Biochemist: The target is the putative 2-dehydro-3-deoxygalactonokinase DgoK1 from Alphaproteobacteria.

Target sequence: MSYTVAGDWGTSNLRLYRIEDGAVVDRVAGPGIGDLGGQTPEQVLRGALAGWRETSEPRAIHLCGMVGSRNGWIEIPYVDCPADPATWAAGSARAMVDRIPVTIGAGLACTRGSGAPDVMRGEETQIFGAVALMPELASGRHLIALPGTHSKWATVEDGRVTGFQTFVTGELFALLRRHSTLTRAAADDGEPEDEAIGFDAGLDRIAEGGHLLGALFETRAAQLRTGASGRWALGFLSGLVIGAEIAEILPAATGTITLIGDPALADRYGRALAARGLGATVHTGEACALAGLALLETP

Starting minibinder sequence: MYDINSFLNQLEMLASLFGEEPEREVKRLAKELRENTGDPEKAREIIDQLIAVFKAEADAEEDPEVYNEAWNAVDYLYMLRKEYS

This is the structural model for those sequences.
């Protein structure tokens, strides 16, 4: 059976999938485009595929992610919203590795209602993949969220991404957790349940009208004045930043939100949405990415 | 789907970023866990070792994306561990 290769090549890592007859039969990981260790992208890709190529050549390679950025392999212009799968795929770039055709999907750009610009590169593949996997998303208006270091909230109308907004929530949380005085004390002190209690308290604090910058210090103040545990404080901090993100999208949110991402993070977002009366369905990034990469395949 | 095999595949791919020794250890532990899902005490012991590896690598990681992925893995391993209690 001949095979194709699908891949997500982000800044931090490369994930490659061997596809035979529509199914993933093997996986290979590699370095992100942001740190190739002196190698070219072609050299890294050739090395990552070497084991699979011992027996046969892939028919094609389909990639998404930061590999298509200015500092990646081939800079690809963003496709402007509104974008459907066909318009997105038409914006892809082509390359060759050892006579194997390579297609690299484009990112998306939008101008928000405020006039502010926004971009994504990689997440669009998962969004279009979700629409392909879930036919109900192909008609009507839907909100699809990708929680992460840079969370994306995309509006999909009749199968087209019409706009989106980026939140640096995961990056902010990591910076505050690791480098701020807010959680400097022993992070493992307290009971496991304390983190969930703290998370709910952080969500409540924002829902009650708290503003993020002022509320952030309450993370530390509770530890000093009420004896809140380190685990409670981590939960509270997470609840504040996730709660603040959701408060910003809430005016546009209706019905059931589609969440794509890591299970534990998606669980926290689902709980935060439920606290605001919204439902959520959760899907894996891998399943959505693979479905989206399949849309780049030329018949 | 968030079945155990899919999750363990994701852990093994993430571990490739930690270096050869941690990657080898995660692959070994993932194989053992797949073979011992019917023994709760052993499954918990294996999950605890996976947690220890991912915590150590997360604490050492400077890249915020990898840091977040490693901590998300730890969080899910804690959730998975509860299924064997």
């Amino acid at each position: 059976m001949s095979y194709t290769v699908a891949g997500d090549w982000g800044t931090s890592n490369l994930r490659l999938y061997r596809i035979e007859d529509g199914a993933v039969v093997d996986r290979v990981a590699g370095p992100g485009i942001g740190d190739l260790g002196g190698q070219t992208p072609e050299q890294v890709l050739r090395g990552a595929l070497a084991g699979w190529r011992e027996t046969s050549e892939p028919r094609a390679i389909h990639l998404c992610g930061m590999v298509g950025s200015r500092n990646g392999w081939i800079e690809i212009p963003y496709v402007d919203c509104p974008a459907d799968p066909a318009t997105w795929a038409a914006g892809s770039a082509r390359a060759m590795v050892d006579r194997i055709p390579v297609t690299i999907g484009a990112g998306l750009a939008c101008t928000r209602g405020s006039g502010a610009p926004d971009v994504m590169r990689g997440e669009e593949t998962q969004i279009f993949g979700a629409v392909a996997l879930m036919p109900e998303l192909a008609s009507g208006r839907h909100l699809i969220a990708l929680p992460g270091t840079h969370s994306k909230w995309a509006t999909v109308e009749d199968g087209r991404v019409t706009g989106f907004q980026t939140f640096v929530t995961g990056e902010l949380f990591a910076l505050l957790r690791r480098h701020s005085t807010l959680t400097r004390a022993a992070a493992d002190d307290g009971e496991p349940e304390d983190e969930a209690i703290g998370f709910d308290a952080g969500l409540d604090r924002i829902a009650e009208g708290g503003h993020l910058l002022g509320a952030l210090f309450e993370t530390r103040a509770a530890q000093l004045r009420t004896g809140a545990s380190g685990r409670w404080a981590l939960g509270f901090l997470s609840g504040l930043v996730i709660g603040a993100e959701i408060a910003e999208i809430l005016p546009a949110a209706t019905g059931t939100i589609t969440l794509i991402g890591d299970p534990a993070l998606a669980d926290r977002y689902g709980r935060a949405l439920a606290a605001r009366g919204l439902g959520a369905t959760v899907h894996t990034g891998e399943a959505c990415a693979l479905a989206g990469l399949a849309l780049l395949e030329t018949p | 789907m968030y079945d155990i095999n899919s999750f363990l595949n994701q852990l093994e791919m993430l571990a490739s970023l930690f270096g050869e020794e941690p990657e080898r250890e995660v692959k070994r532990l993932a194989k053992e866990l797949r073979e011992n899902t019917g023994d709760p005490e052993k499954a918990r012991e294996i999950i605890d070792q996976l947690i220890a590896v991912f915590k150590a690598e997360a604490d050492a990681e400077e890249d915020p994306e990898v840091y977040n992925e490693a901590w998300n893995a730890v969080d899910y391993l804690y959730m998975l561990r509860k299924e064997y209690s």

Structural biologist: Every structure and binding outcome we discuss is computed rather than measured.

Biochemist: The first round is D63→Y, at a binder loop aspartate that hydrogen-bonds to the target's S12. True or false: it costs some binding.

Structural biologist: True, predicted binding falls sharply. The variant has no reliable placement on the target, so its contacts are unknown. Losing the hydrogen bond may contribute.

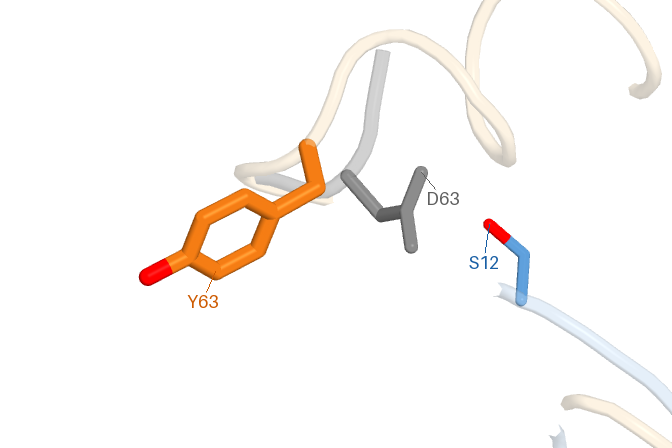
D63→Y overlaid on the earlier design's pose near target S12, with the old side chain gray, the new one orange and target residues blue. Here and below, any dashes link polar atoms that lie close in one sampled model; the discussion ignores those that don't recur across predictions.

Biochemist: The binder's S16, in helix 1, only grazes target A29. How would S16→Q change the interaction?

Structural biologist: It is predicted to strengthen it. Glutamine lies against the target's V28 and A29 and hydrogen-bonds to the A29 backbone, probably because it reaches a strand that serine is too short to engage. Binder M13 and M79 also pick up contacts with target Y17 and D267, respectively. This variant becomes the baseline.

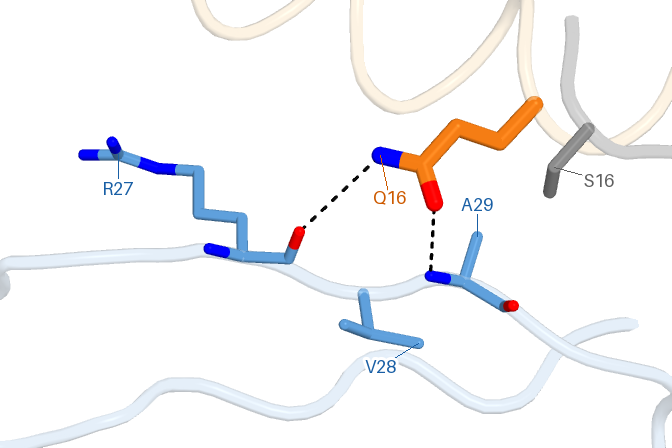
S16→Q with target residues R27, V28 and A29.

Biochemist: In helix 4, binder N68 hydrogen-bonds to target T149 and the backbone of G170. How should N68→S rank against the baseline?

Structural biologist: Below it in predicted binding. Serine merely brushes the target's T149, G170 and A174. Though still polar, it seems too short to bridge both partners as the amide does.

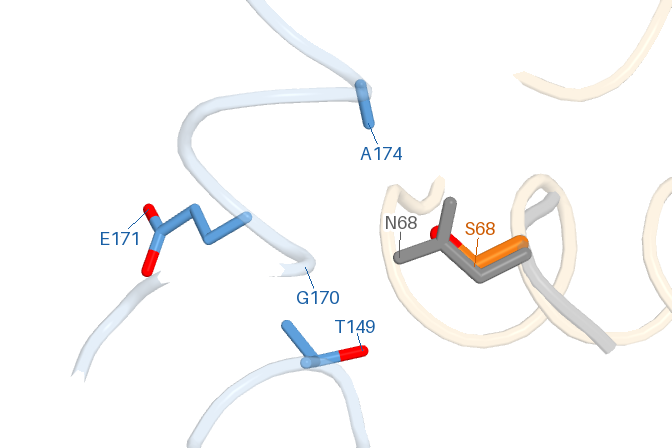
N68→S with target residues T149, G170, E171 and A174.

Biochemist: Its neighbor Y67 rests against target A174, R177 and R178 and hydrogen-bonds to R177. Which way does affinity move with Y67→E?

Structural biologist: Downward, by the prediction. Glutamate forms salt bridges with both arginines, and binder Y76 gains contact with target A264. Apparently these cannot replace a broad aromatic ring lying against the target helix.

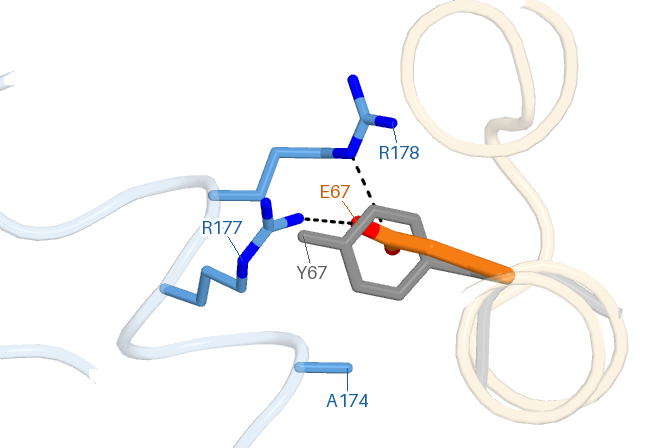
Y67→E with target residues A174, R177 and R178.

Biochemist: Binder V66, also in helix 4, skims target S12 and N13. True or false: V66→R costs binding.

Structural biologist: False; it gains predicted binding. Arginine hydrogen-bonds to the backbone of target S12, which valine's side chain cannot do and which may explain the gain. Binder K55 also no longer sits near the similarly charged target R231. The baseline now carries S16→Q/V66→R.

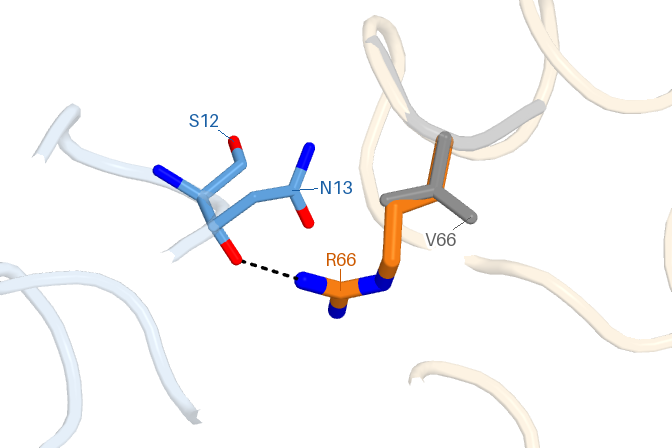
V66→R beside the target's S12 and N13.

Biochemist: With that arginine bonded to the target's S12 backbone, how would R66→G change the interaction?

Structural biologist: It is expected to weaken it. Glycine makes no lasting target contact, and binder K55 is back near target R231. The lost hydrogen bond is a plausible cause, and glycine may also loosen the helix. R66 stays.

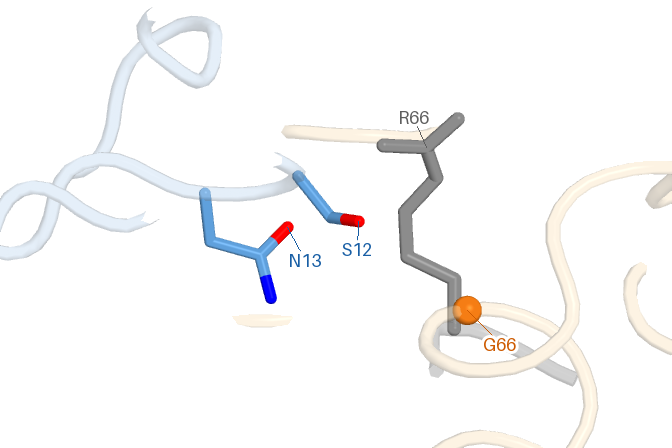
R66→G beside the target's S12 and N13.

Biochemist: Y2, in the binder's opening loop, hydrogen-bonds to the backbones of target G261 and H283 and leans on P263, V282 and T284. Where does Y2→E rank?

Structural biologist: About level with the baseline in predicted binding. Glutamate holds no consistent target contact, and binder M79 leaves target A264. However, binder E62, R66 and Y67 gain hydrogen bonds to target R178, N13 and R177, respectively, which might compensate. The baseline keeps Y2.

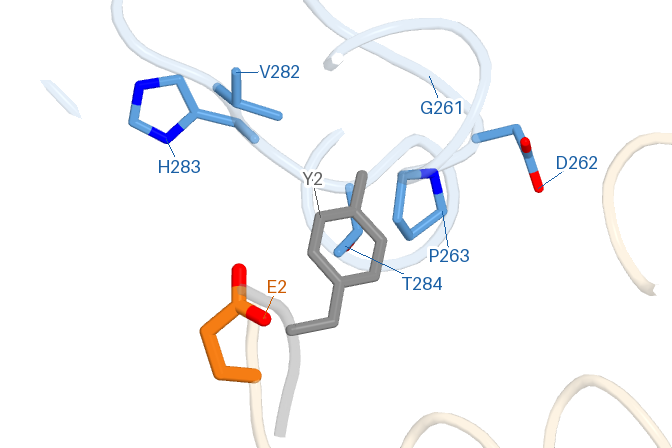
Y2→E with target residues G261, D262, P263, V282, H283 and T284.

Biochemist: Binder N72, in helix 4, sits against target D262 and hydrogen-bonds to it. Which direction does affinity take with N72→D?

Structural biologist: Computed affinity moves downward. Aspartate makes a salt bridge with target R268 but puts a negative charge beside D262. Trading a hydrogen-bond donor for a repelling charge probably costs more than the bridge returns.

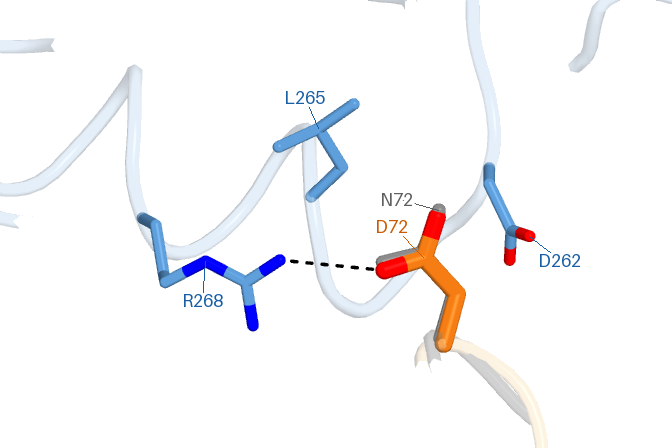
N72→D with target residues D262, L265 and R268.

Biochemist: D63→Y comes up again, now on the current baseline, where the loop aspartate still bonds to target S12. True or false: binding suffers.

Structural biologist: True, and the predicted loss is large. Tyrosine contacts and hydrogen-bonds to target D35 instead. Binder R66 and Y78 gain hydrogen bonds to target N13 and R231, respectively, while binder K55 nears R231. Both rounds with this mutation suggest that a small hydrogen-bond acceptor suits this loop better than a bulky ring.

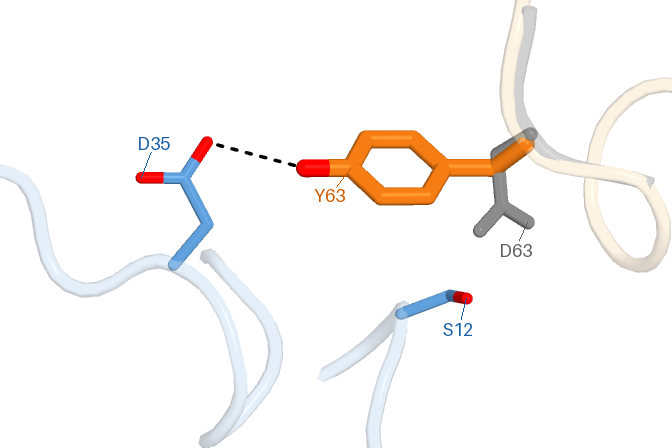
D63→Y with the target's S12 and D35.

Biochemist: Back at binder Y2, with its bonds to the target backbone and its packing around P263, how would Y2→S change the interaction?

Structural biologist: It would weaken it greatly, according to the prediction, and no trustworthy bound arrangement emerges. Losing the ring cannot be the whole reason, since glutamate is tolerated here. The contacts don't explain the difference.

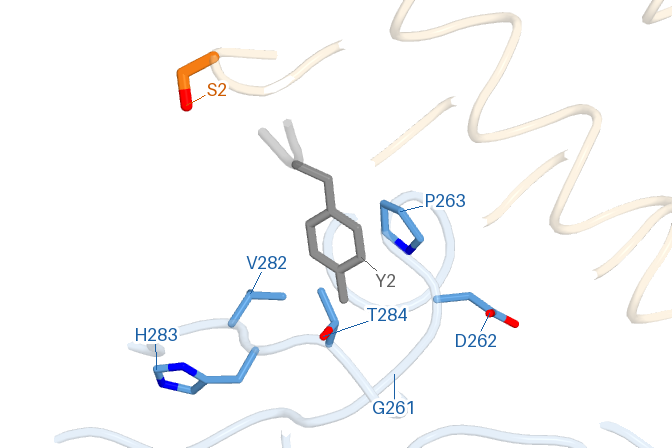
Y2→S overlaid on the earlier design's pose, with target G261, D262, P263, V282, H283 and T284.

Biochemist: Binder N9, in helix 1, makes only glancing contact with target R27. How should N9→F rank?

Structural biologist: Below the baseline in modelled binding. Phenylalanine engages R27 just as lightly, and binder K55 comes near target R231. The ring may be left exposed, but the contacts offer no clear cause.

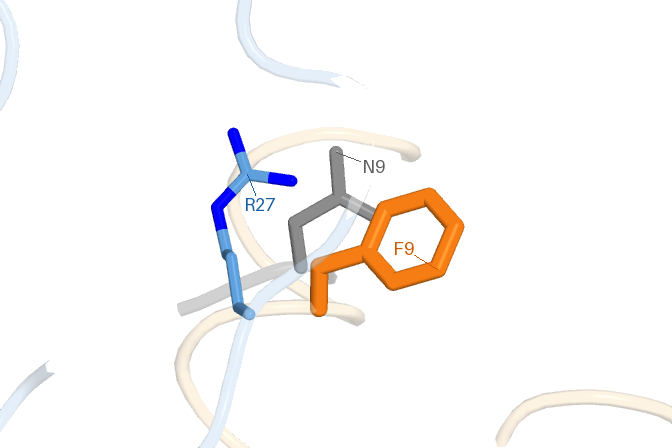
N9→F beside the target's R27.

Biochemist: Binder Y67 still lies against target A174, R177 and R178. Where does affinity go with Y67→R?

Structural biologist: Steeply downward in the prediction, with no dependable binding geometry to inspect. A positive charge facing two target arginines would plausibly be repelled. Since glutamate also loses ground here, the ring's packing probably matters as well.

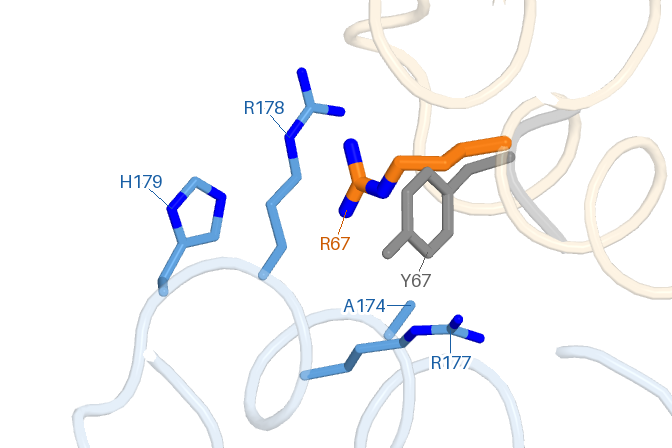
Y67→R overlaid on the earlier design's pose, with target A174, R177, R178 and H179.

Biochemist: P64, at the start of the binder's helix 4, hardly reaches target T149 and E171. True or false: P64→I gives up some binding.

Structural biologist: False; predicted binding improves. Isoleucine nestles against target E171 and L175, and the added nonpolar contact likely accounts for the gain. It comes even though binder E65 loses a hydrogen bond to target S12 and binder K55 approaches target R231. This mutation joins the baseline.

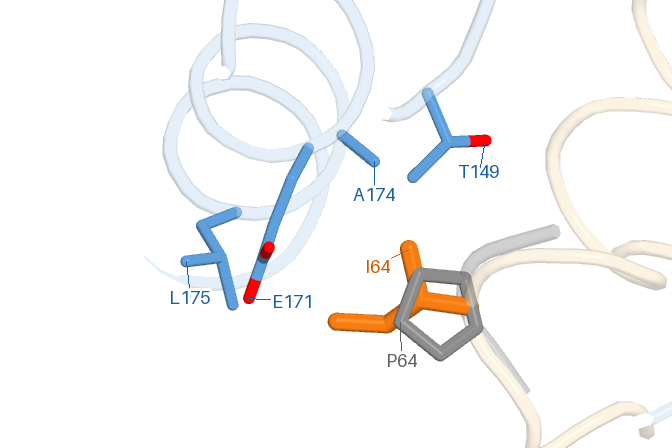
P64→I with target residues T149, E171, A174 and L175.

Biochemist: Along the same helix, binder E69 hydrogen-bonds to target N13 and forms a salt bridge with R15. What would E69→R do to the interaction?

Structural biologist: It is predicted to weaken it. Arginine still touches target R15, but an attractive pair becomes two neighboring positive charges, the likely source of the loss. The bond to N13 also goes, as does binder Y76's contact with target A264.

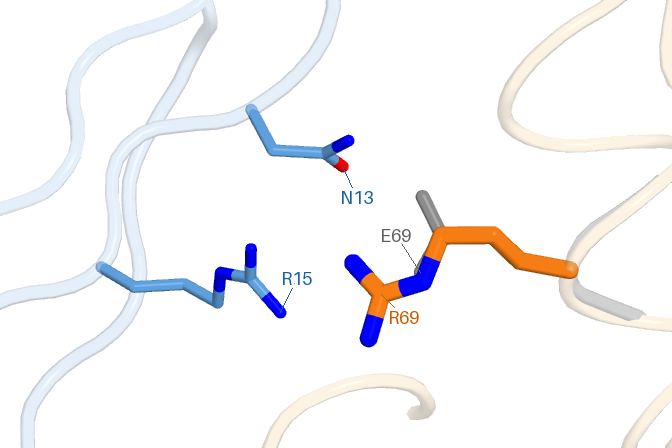
E69→R with the target's N13 and R15.

Biochemist: Binder E65, in helix 4, rests on target S12 and hydrogen-bonds to T149. How does E65→R rank against the baseline?

Structural biologist: Roughly level in predicted binding. Arginine lies against target S12 and T149 and hydrogen-bonds to H150. One long polar side chain seems able to stand in for another here, despite the reversed charge. The baseline keeps E65.

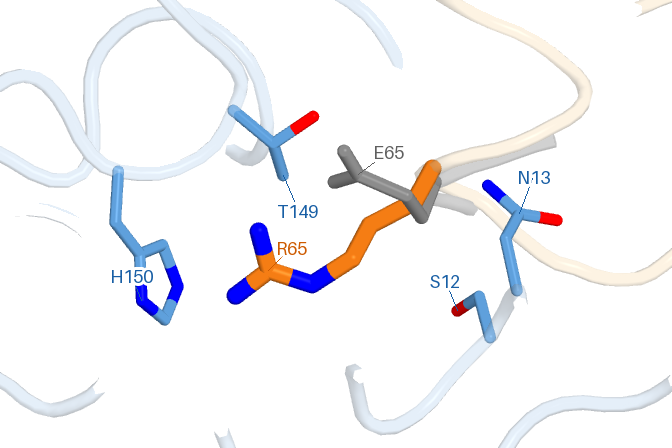
E65→R with target residues S12, N13, T149 and H150.

Biochemist: M1, at the tip of the binder's opening loop, has no persistent target contact. Which way does affinity move with M1→K?

Structural biologist: Predicted affinity stays about where it is. Lysine finds no stable partner either, presumably because this position lies outside the interface. The mutation is not carried forward.

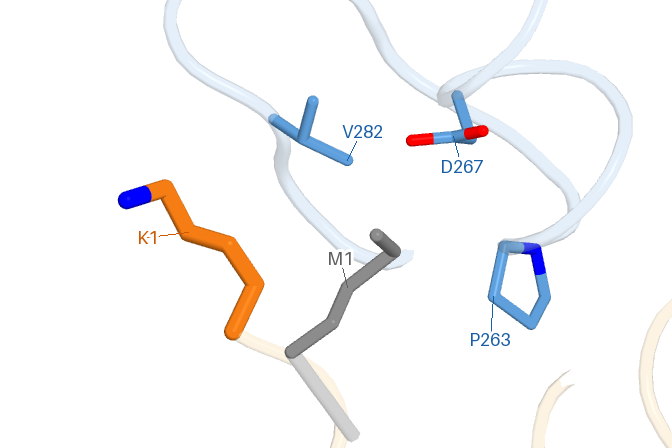
M1→K with target residues P263, D267 and V282.

Biochemist: Which design ranks best overall?

Structural biologist: S16→Q/P64→I/V66→R. Its predicted binding is far better than that of the start, and its interface is modelled with confidence.

Final sequence: MYDINSFLNQLEMLAQLFGEEPEREVKRLAKELRENTGDPEKAREIIDQLIAVFKAEADAEEDIERYNEAWNAVDYLYMLRKEYS

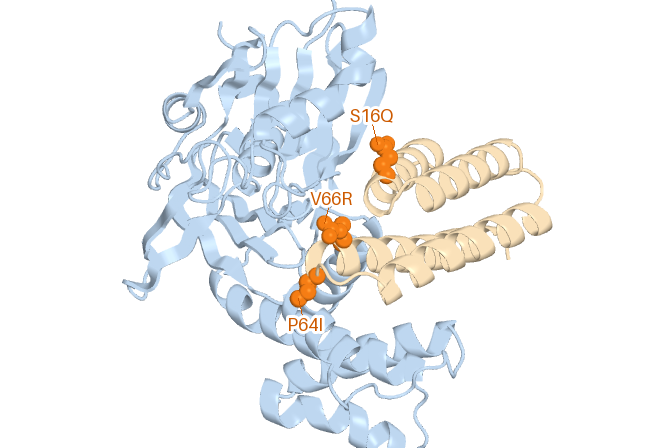
The whole final complex, with the target pale blue, the binder pale orange and the side chains that differ from the start as orange spheres.

Biochemist: What does this target want from a binder?

Structural biologist: The predictions favor an interface carried mainly by the binder's helix 4. They prefer nonpolar isoleucine at 64 against target E171 and L175, and aromatic tyrosine at 67 against target A174 and R178. Asparagine suits both 68, reaching target T149 and G170, and 72, beside target D262. Position 69 favors an acid facing target R15. Binder D63 and R66 supply hydrogen bonds to target S12, while in helix 1 glutamine at 16 reaches the target's A29 backbone.

Binder M13, L17, W71, Y76 and M79 add modelled packing, and D75 pairs with target R268, though no round tests them. Binder positions 1 and 65 tolerate the positive charges tried. Tyrosine is the cautious choice at 2, where glutamate is tolerated but serine is very costly.

The predictions disfavor placing like charges at binder positions 67, 69 and 72, shortening 66 or 68, and putting aromatic rings at 9 or 63. Nor do they reward new salt bridges at 67 or 72 that come at the expense of existing packing and hydrogen bonds.